The target is an ACT domain-containing protein from Bacillota.

Target sequence: MIIHQLSVFIENQGGKLAEVLGVLKAHEINIRAMAVADTSDFGILRIIVNEPEKVQHILRGAGFTVKVTPVLTILVTDQPGSLFEQVDRLSAAGVNVEYVYAFAATSAETARVVLKVDNLPLAERLLNSEGRPADPYQDETGTVPNFYW

Starting minibinder sequence: SERRELDLKMKRDGLRLRVIVEPHPDPKRPDVVLTFYSGDGRELLKDVMSREDADDIVEFLRRLAN

The predicted pose of the binder on its target:
Amino acid sequence: MIIHQLSVFIENQGGKLAEVLGVLKAHEINIRAMAVADTSDFGILRIIVNEPEKVQHILRGAGFTVKVTPVLTILVTDQPGSLFEQVDRLSAAGVNVEYVYAFAATSAETARVVLKVDNLPLAERLLNSEGRPADPYQDETGTVPNFYW
Amino acid sequence: SERRELDLKMKRDGLRLRVIVEPHPDPKRPDVVLTFYSGDGRELLKDVMSREDADDIVEFLRRLAN
């Protein structure tokens, strides 16, 4: 399934990451997944949130450089080699996986991961065409949507 | 739109970045490709985005460079 990641460019000076998180908290934004790519001078905070375009606007209004990046999300079983099999399938078809990270909330049997790839339409088709169960992108309970997902 | 290339030296660690903004290879697409290379030629980022997003990111990097 294709979803939208936010990429927030953050100067590595004291308090800047905390400032971003404070803005998100003030607007009651739940971070479902997060990863950081970092240098000594700046970092790229990669996050998955509800309503990514709205959150992009909020963060831009607070003075941050933010882009929306299309990424793939899949469910994998919590078994050894499960993620490798998916990545290997993509690689065998010539799809480059640029990075991977996990959602914060997982179950004992499944994990949801984010994949950034260089060919999203092909990657989505390859991972869906293997007869996999439907993977509806929903909150964890379905009883408190958008607030806890 | 035209290809742009910048060579930036970051203030804190002296990291050299080569930053390239170029039109999307599909001439029907209005967006651009932004690529960062380290001084040793390693690709650190390559992504498709609006020209506005690319300009914002380049300006962010320029503020951190000499």

Every structure and outcome described here comes from computation, and none has been measured.

## Mutant 1: K46H

May I ask whether K46H is bad news for binding?

Prediction: No, neither good nor bad.

On the binder's fourth strand, Lys46 only grazes the target's Glu98 and Lys116, and histidine does the same. The backbone of binder Val48 gains a hydrogen bond to target Lys67, without evident benefit. The starting design remains the parent, meaning the best design so far.

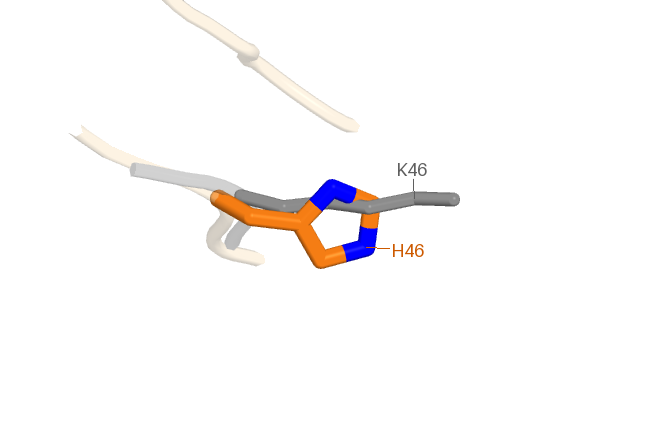
K46H is shown with the old side chain in gray and the new in orange, with no target residue (blue in other close-ups) near enough to draw. In every panel, a dashed line is a polar contact in that particular model; the text counts only contacts that most of the models share.

## Mutant 2: R12K

Does R12K reduce the binder's affinity for the target?

Prediction: No, affinity seems steady.

From a binder loop, Arg12 hydrogen-bonds to the backbone of target Asn12. It also rests against target Asp41 and bonds to it through its own backbone. Lysine keeps only the Asn12 bond, while binder Asp47 gains packing against target Lys67. The lost contacts appear dispensable or compensated, and the parent is unchanged.

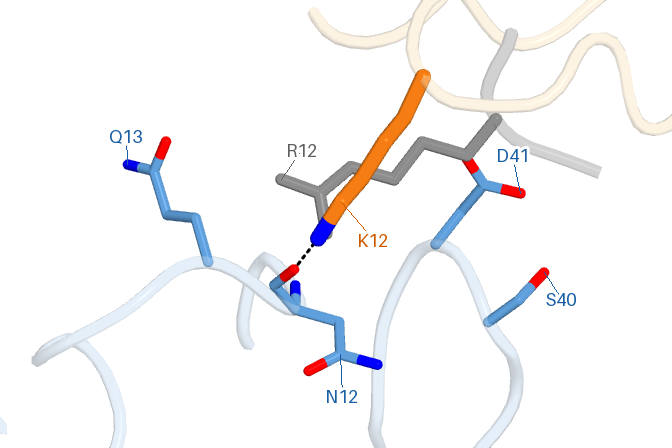
R12K is shown with target Asn12, Gln13, Ser40 and Asp41.

## Mutant 3: M10V

Is the M10V mutant worse at binding than the parent?

Prediction: Yes, worse.

Met10, on the binder's first strand, lies against target Asp41. The valine mutant cannot be placed reliably on the target, so its contacts are unknown. A short, branched side chain may lack methionine's reach. Met10 stays.

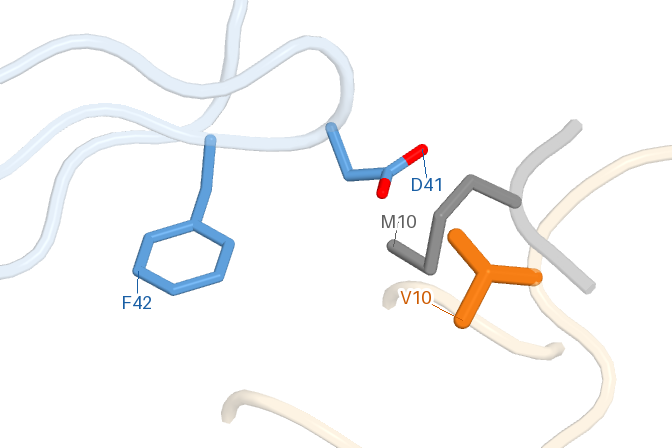
M10V is shown with target Asp41 and Phe42.

## Mutant 4: L64E

Is L64E bad news for binding?

Prediction: Yes, it's bad news.

Leu64, in the binder's helix, packs against the target's Glu11 and Phe42. No dependable arrangement emerges for the mutant, but glutamate would plausibly bring a negative charge near Glu11 while depriving Phe42 of a nonpolar neighbour. Leucine is kept.

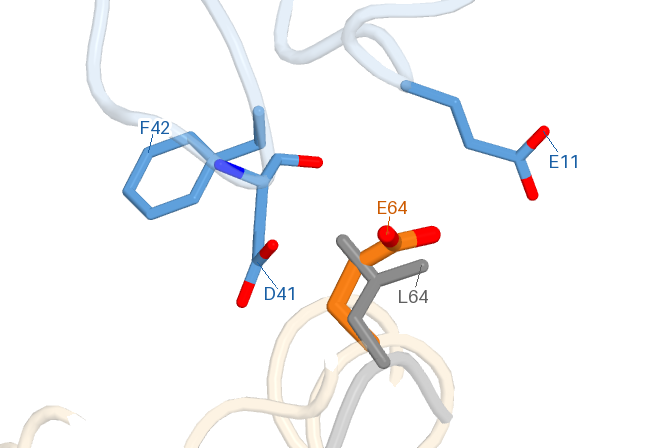
L64E is shown with target Glu11, Asp41 and Phe42.

## Mutant 5: F60W

Does F60W lower affinity for the target?

Prediction: Yes, affinity seems to decrease.

From the binder's helix, Phe60 nestles among target Phe9, Ile10, Glu11, Phe42 and Thr65. With tryptophan, the binder's placement becomes uncertain. Both residues are aromatic, so the larger double ring may simply fit this site poorly. The parent keeps Phe60.

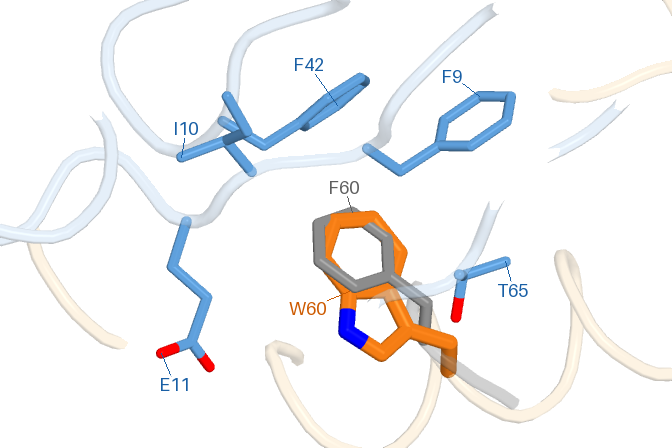
F60W is shown with target Phe9, Ile10, Glu11, Phe42 and Thr65.

## Mutant 6: L64Y

Does the L64Y mutant bind less well than the parent?

Prediction: Yes, less well.

Tyrosine might seem a natural partner for target Phe42, which binder Leu64 touches along with target Glu11, yet the mutant has no trustworthy bound structure. With glutamate also losing, this helix position probably prefers a nonpolar side chain of moderate size. Leu64 stays.

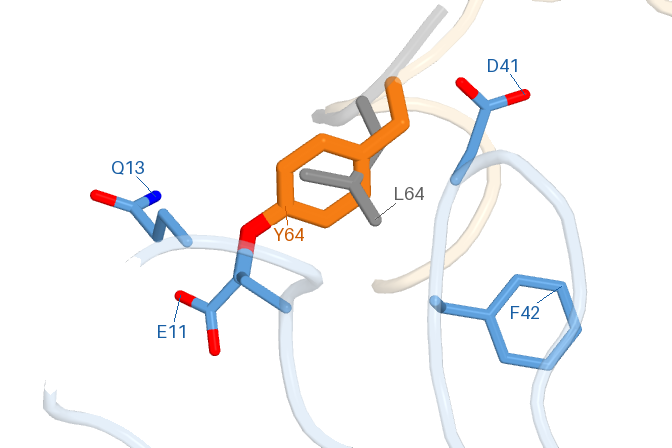
L64Y is shown with target Glu11, Gln13, Asp41 and Phe42.

## Mutant 7: D53R

Would you say D53R is bad news for binding?

Prediction: Yes, very bad news.

Asp53, in the binder's helix, forms a salt bridge with target Arg60 and leans on target Lys67. Where the mutant sits is unclear, but arginine would replace an attraction with likely repulsion from these positive residues. Aspartate is retained.

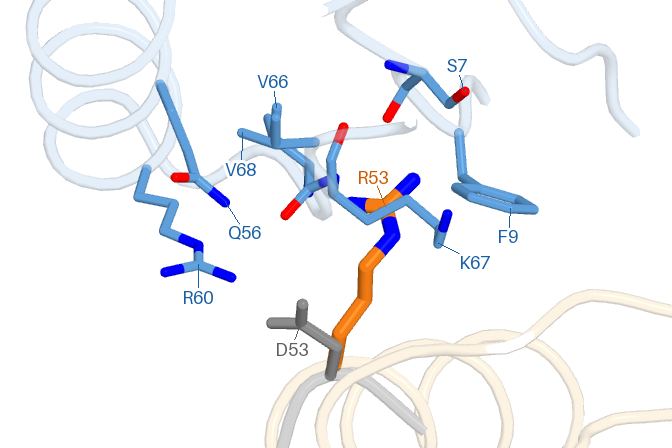
The D53R mutant is laid onto the parent's pose, with target residues including Gln56, Arg60 and Lys67.

## Mutant 8: D13T and L15N

Do D13T and L15N together reduce affinity?

Prediction: No, affinity seems to increase.

The binder's loop residue Asp13 touches and hydrogen-bonds to target Ser40, but sits close to the like charge of target Asp41. Neutral Thr13 packs against both and hydrogen-bonds to Asp41. On the binder's second strand, Leu15 has no lasting contact, whereas Asn15 hydrogen-bonds to both Ser40 and Asp41. Binder Arg12 loses its backbone bond to Asp41.

Relief of repulsion and added hydrogen bonding could each help, and neither substitution can be credited alone. This double mutant becomes the parent.

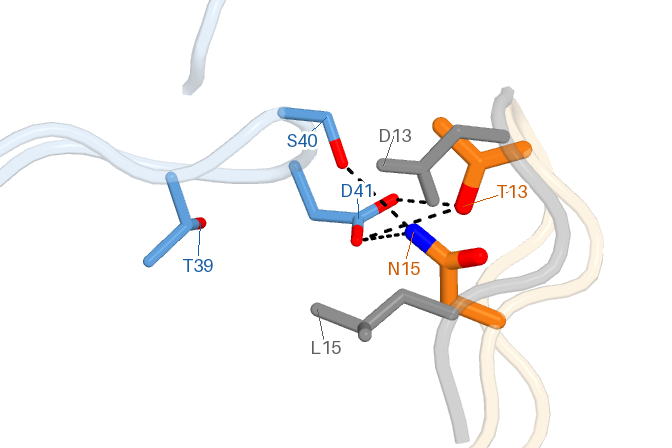
D13T and L15N are shown with target Thr39, Ser40 and Asp41.

## Mutant 9: M49L

Is the M49L mutant a poorer binder than its parent?

Prediction: Yes, poorer.

Met49, on the binder's fourth strand, lies against target Lys67, and so does leucine. Nearby, however, binder Asp47 loses its salt bridge to target Lys116. The branched side chain may shift how the strand sits. Met49 is kept.

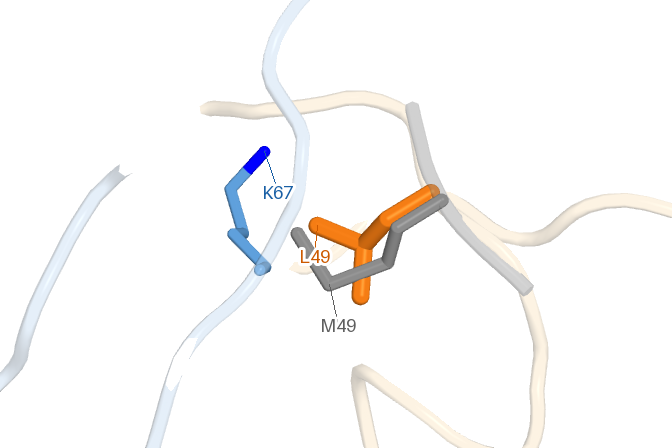
M49L is shown with target Lys67.

## Mutant 10: D53R

With Thr13 and Asn15 in the binder, is D53R bad news for binding?

Prediction: Yes, it's bad news here too.

Binder Arg53 still packs against target Lys67, but the salt bridge with target Arg60 gives way to two positive charges close together. That supports repulsion as the explanation in both backgrounds. Asp53 stays.

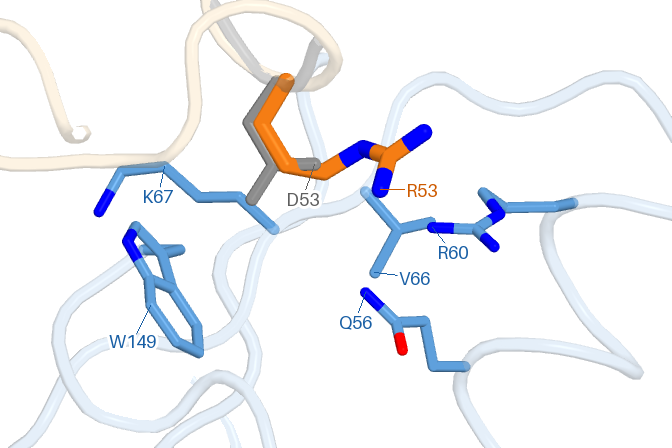
D53R is shown with target Gln56, Arg60, Val66, Lys67 and Trp149.

## Mutant 11: L45K

Does L45K weaken the binder's affinity?

Prediction: Yes, affinity seems to fall.

Leu45, on the binder's fourth strand, only brushes target Ile44. Lysine makes a salt bridge with target Glu98, and binder Glu52 gains one with target Arg60. Meanwhile, binder Asp47 loses its bridge to target Lys116, and binder Thr13 and Phe36 stop packing against target Asp41 and Phe42, respectively. The new charge pairs apparently do not repay the disruption, and the parent stands.

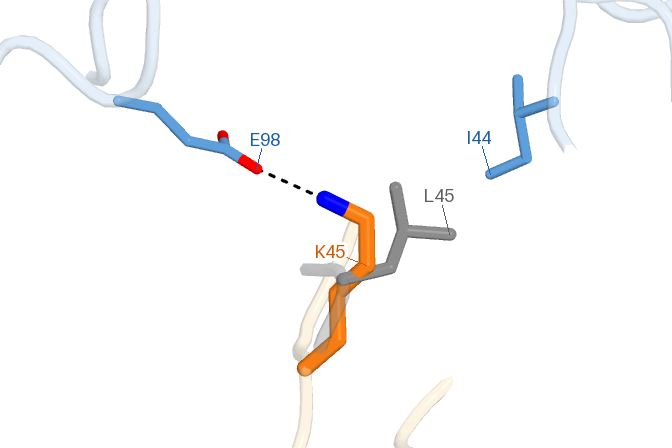
L45K is shown with target Ile44 and Glu98.

## Mutant 12: M10K

Is the M10K mutant worse at binding than the parent?

Prediction: Yes, far worse.

Lysine preserves methionine's packing against target Asp41 and adds a hydrogen bond to its backbone, while binder Thr13 loses its packing against target Ser40 and Asp41. These contacts do not readily explain so large a drop. Taken with valine, the result suggests a need for a long, uncharged side chain. Met10 remains.

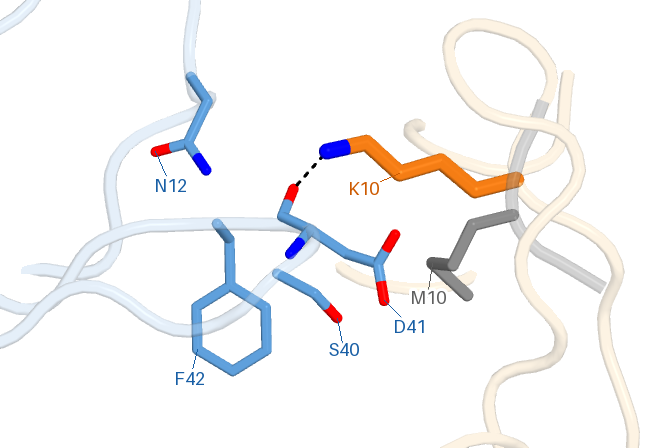
M10K is shown with target Asn12, Ser40, Asp41 and Phe42.

## Mutant 13: L17I

May I ask whether L17I is bad news for binding?

Prediction: No, it's very good news.

Leu17, on the binder's second strand, scarcely reaches target Phe42. Isoleucine settles against target Asp41, and binder Asn15 now packs there too, although binder Thr13 loses its packing against target Ser40. Isoleucine branches nearer the backbone and suits strands, so it may seat this part of the binder more snugly against the target loop. This mutant becomes the parent.

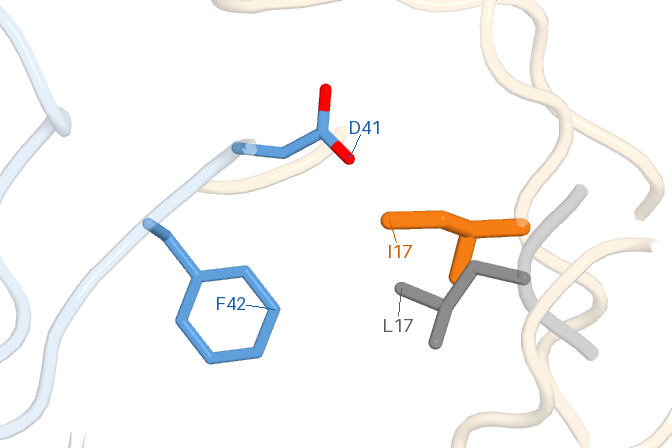
L17I is shown with target Asp41 and Phe42.

## Mutant 14: L61G

Does L61G reduce affinity for the target?

Prediction: No, affinity seems about the same.

Leu61, in the binder's helix, rests on target Phe42. Glycine makes no consistent contact, but binder Leu45 gains packing against target Phe9, which may offset the loss. Even a contacting side chain can be expendable. With no clear gain, the parent keeps Leu61.

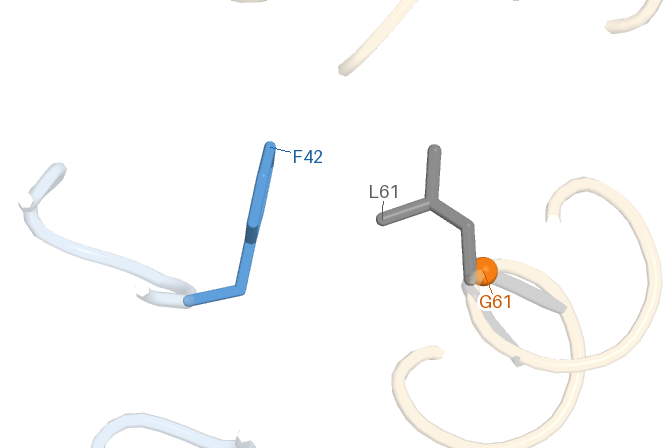
L61G is shown with target Phe42.

## Mutant 15: F60R

Does the F60R mutant bind less well than the parent?

Prediction: Yes, much less well.

The binder's new arginine touches target Phe9 and Phe64, forms a salt bridge with target Glu11, and hydrogen-bonds to target Thr65 and the Gly63 backbone. Gone is the ring's packing against target Ile10, Glu11, Phe42 and Thr65.

Other contacts shift too: binder Asp56 gains a hydrogen bond to target Thr65, for example, while binder Asp47 loses its bridge to target Lys116. Polar bonds seem a poor exchange for a well-fitted ring, so Phe60 stays.

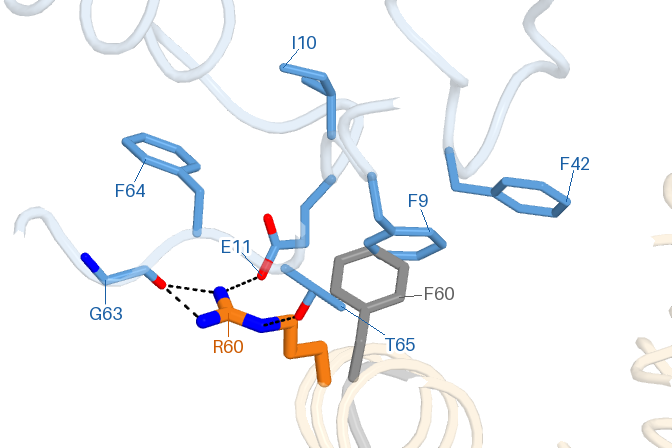
F60R is shown with target Phe9, Ile10, Glu11, Phe42, Gly63, Phe64 and Thr65.

## Mutant 16: F60A

Is F60A bad news for binding?

Prediction: Yes, very bad news.

Of the ring's target partners, alanine retains only Phe9, which binder Leu61 now also touches. A methyl group presumably leaves the site largely empty. Since larger, charged and smaller replacements all lose, both shape and nonpolar character seem to matter. Phe60 is retained.

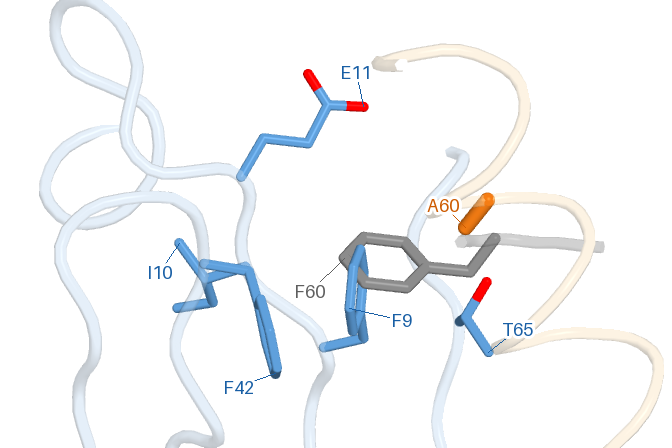
F60A is shown with target Phe9, Ile10, Glu11, Phe42 and Thr65.

## Mutant 17: L44G

Does L44G lower the binder's affinity?

Prediction: Yes, affinity seems to drop sharply.

Leu44, on the binder's fourth strand, makes only glancing contact with target Thr39. Glycine loses that, and binder Asn15 and Ile17 both stop packing against target Asp41. Leucine may brace the sheet that presents those residues, whereas flexible glycine tends to destabilize strands. Leu44 stays.

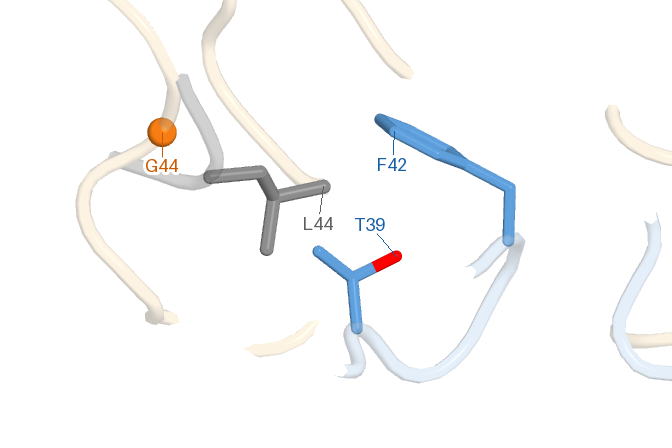
L44G is shown with target Thr39 and Phe42.

## Mutant 18: L45Y

Is the L45Y mutant worse at binding than the parent?

Prediction: No, it's better.

In this parent, Leu45 only skims target Phe9 and Ile44 from the fourth strand. Tyrosine packs against both. Its broad ring probably covers this nonpolar patch better than either leucine or lysine can. The substitution is carried forward.

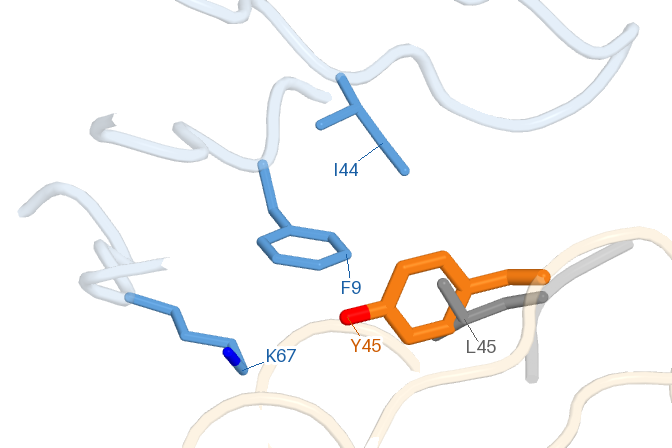
L45Y is shown with target Phe9, Ile44 and Lys67.

## What the predictions favor

The best design overall carries D13T, L15N, L17I and L45Y, and is predicted to bind far better than the start, with a confidently modelled interface.

Final sequence: SERRELDLKMKRTGNRIRVIVEPHPDPKRPDVVLTFYSGDGRELYKDVMSREDADDIVEFLRRLAN

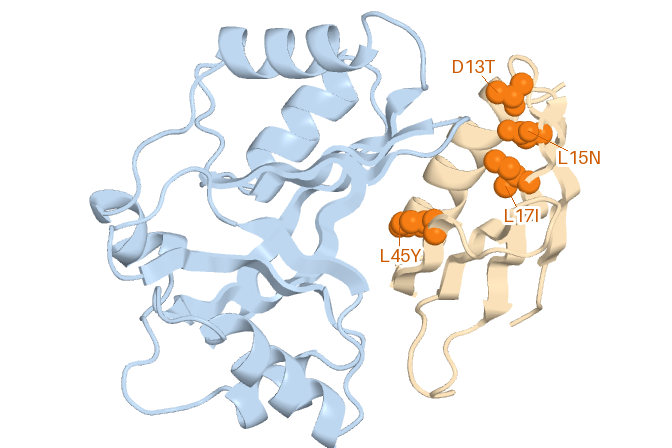
The final complex is shown with the target in pale blue, the binder in pale orange and the side chains that differ from the start as orange spheres.

Around the target's Phe9, Phe42 and Ile44, the predictions favor well-fitted nonpolar and aromatic side chains: binder Phe60 at the centre, with Tyr45 and Leu64 alongside. Binder Phe36 and Ile57 also pack here but are untested, while Leu61 seems dispensable.

Along the target loop from Thr39 to Asp41, they favor uncharged partners. These are the binder's hydrogen-bonding Thr13 and Asn15, tested only as a pair, together with long Met10, branched Ile17 and a supporting Leu44.

Facing the target's Arg60, Lys67 and Lys116, they favor a negative charge at binder position 53 and methionine at 49. Binder Asp47 is never substituted, but its bridge to Lys116 disappears in several mutants predicted to bind worse.

The changes to avoid, by these predictions, are positive charge at binder positions 10, 45, 53 or 60, a larger or much smaller residue at 60, glutamate or tyrosine at 64, valine at 10, leucine at 49 and glycine at 44. On this target, preserving close packing is expected to count for more than adding a salt bridge at its expense.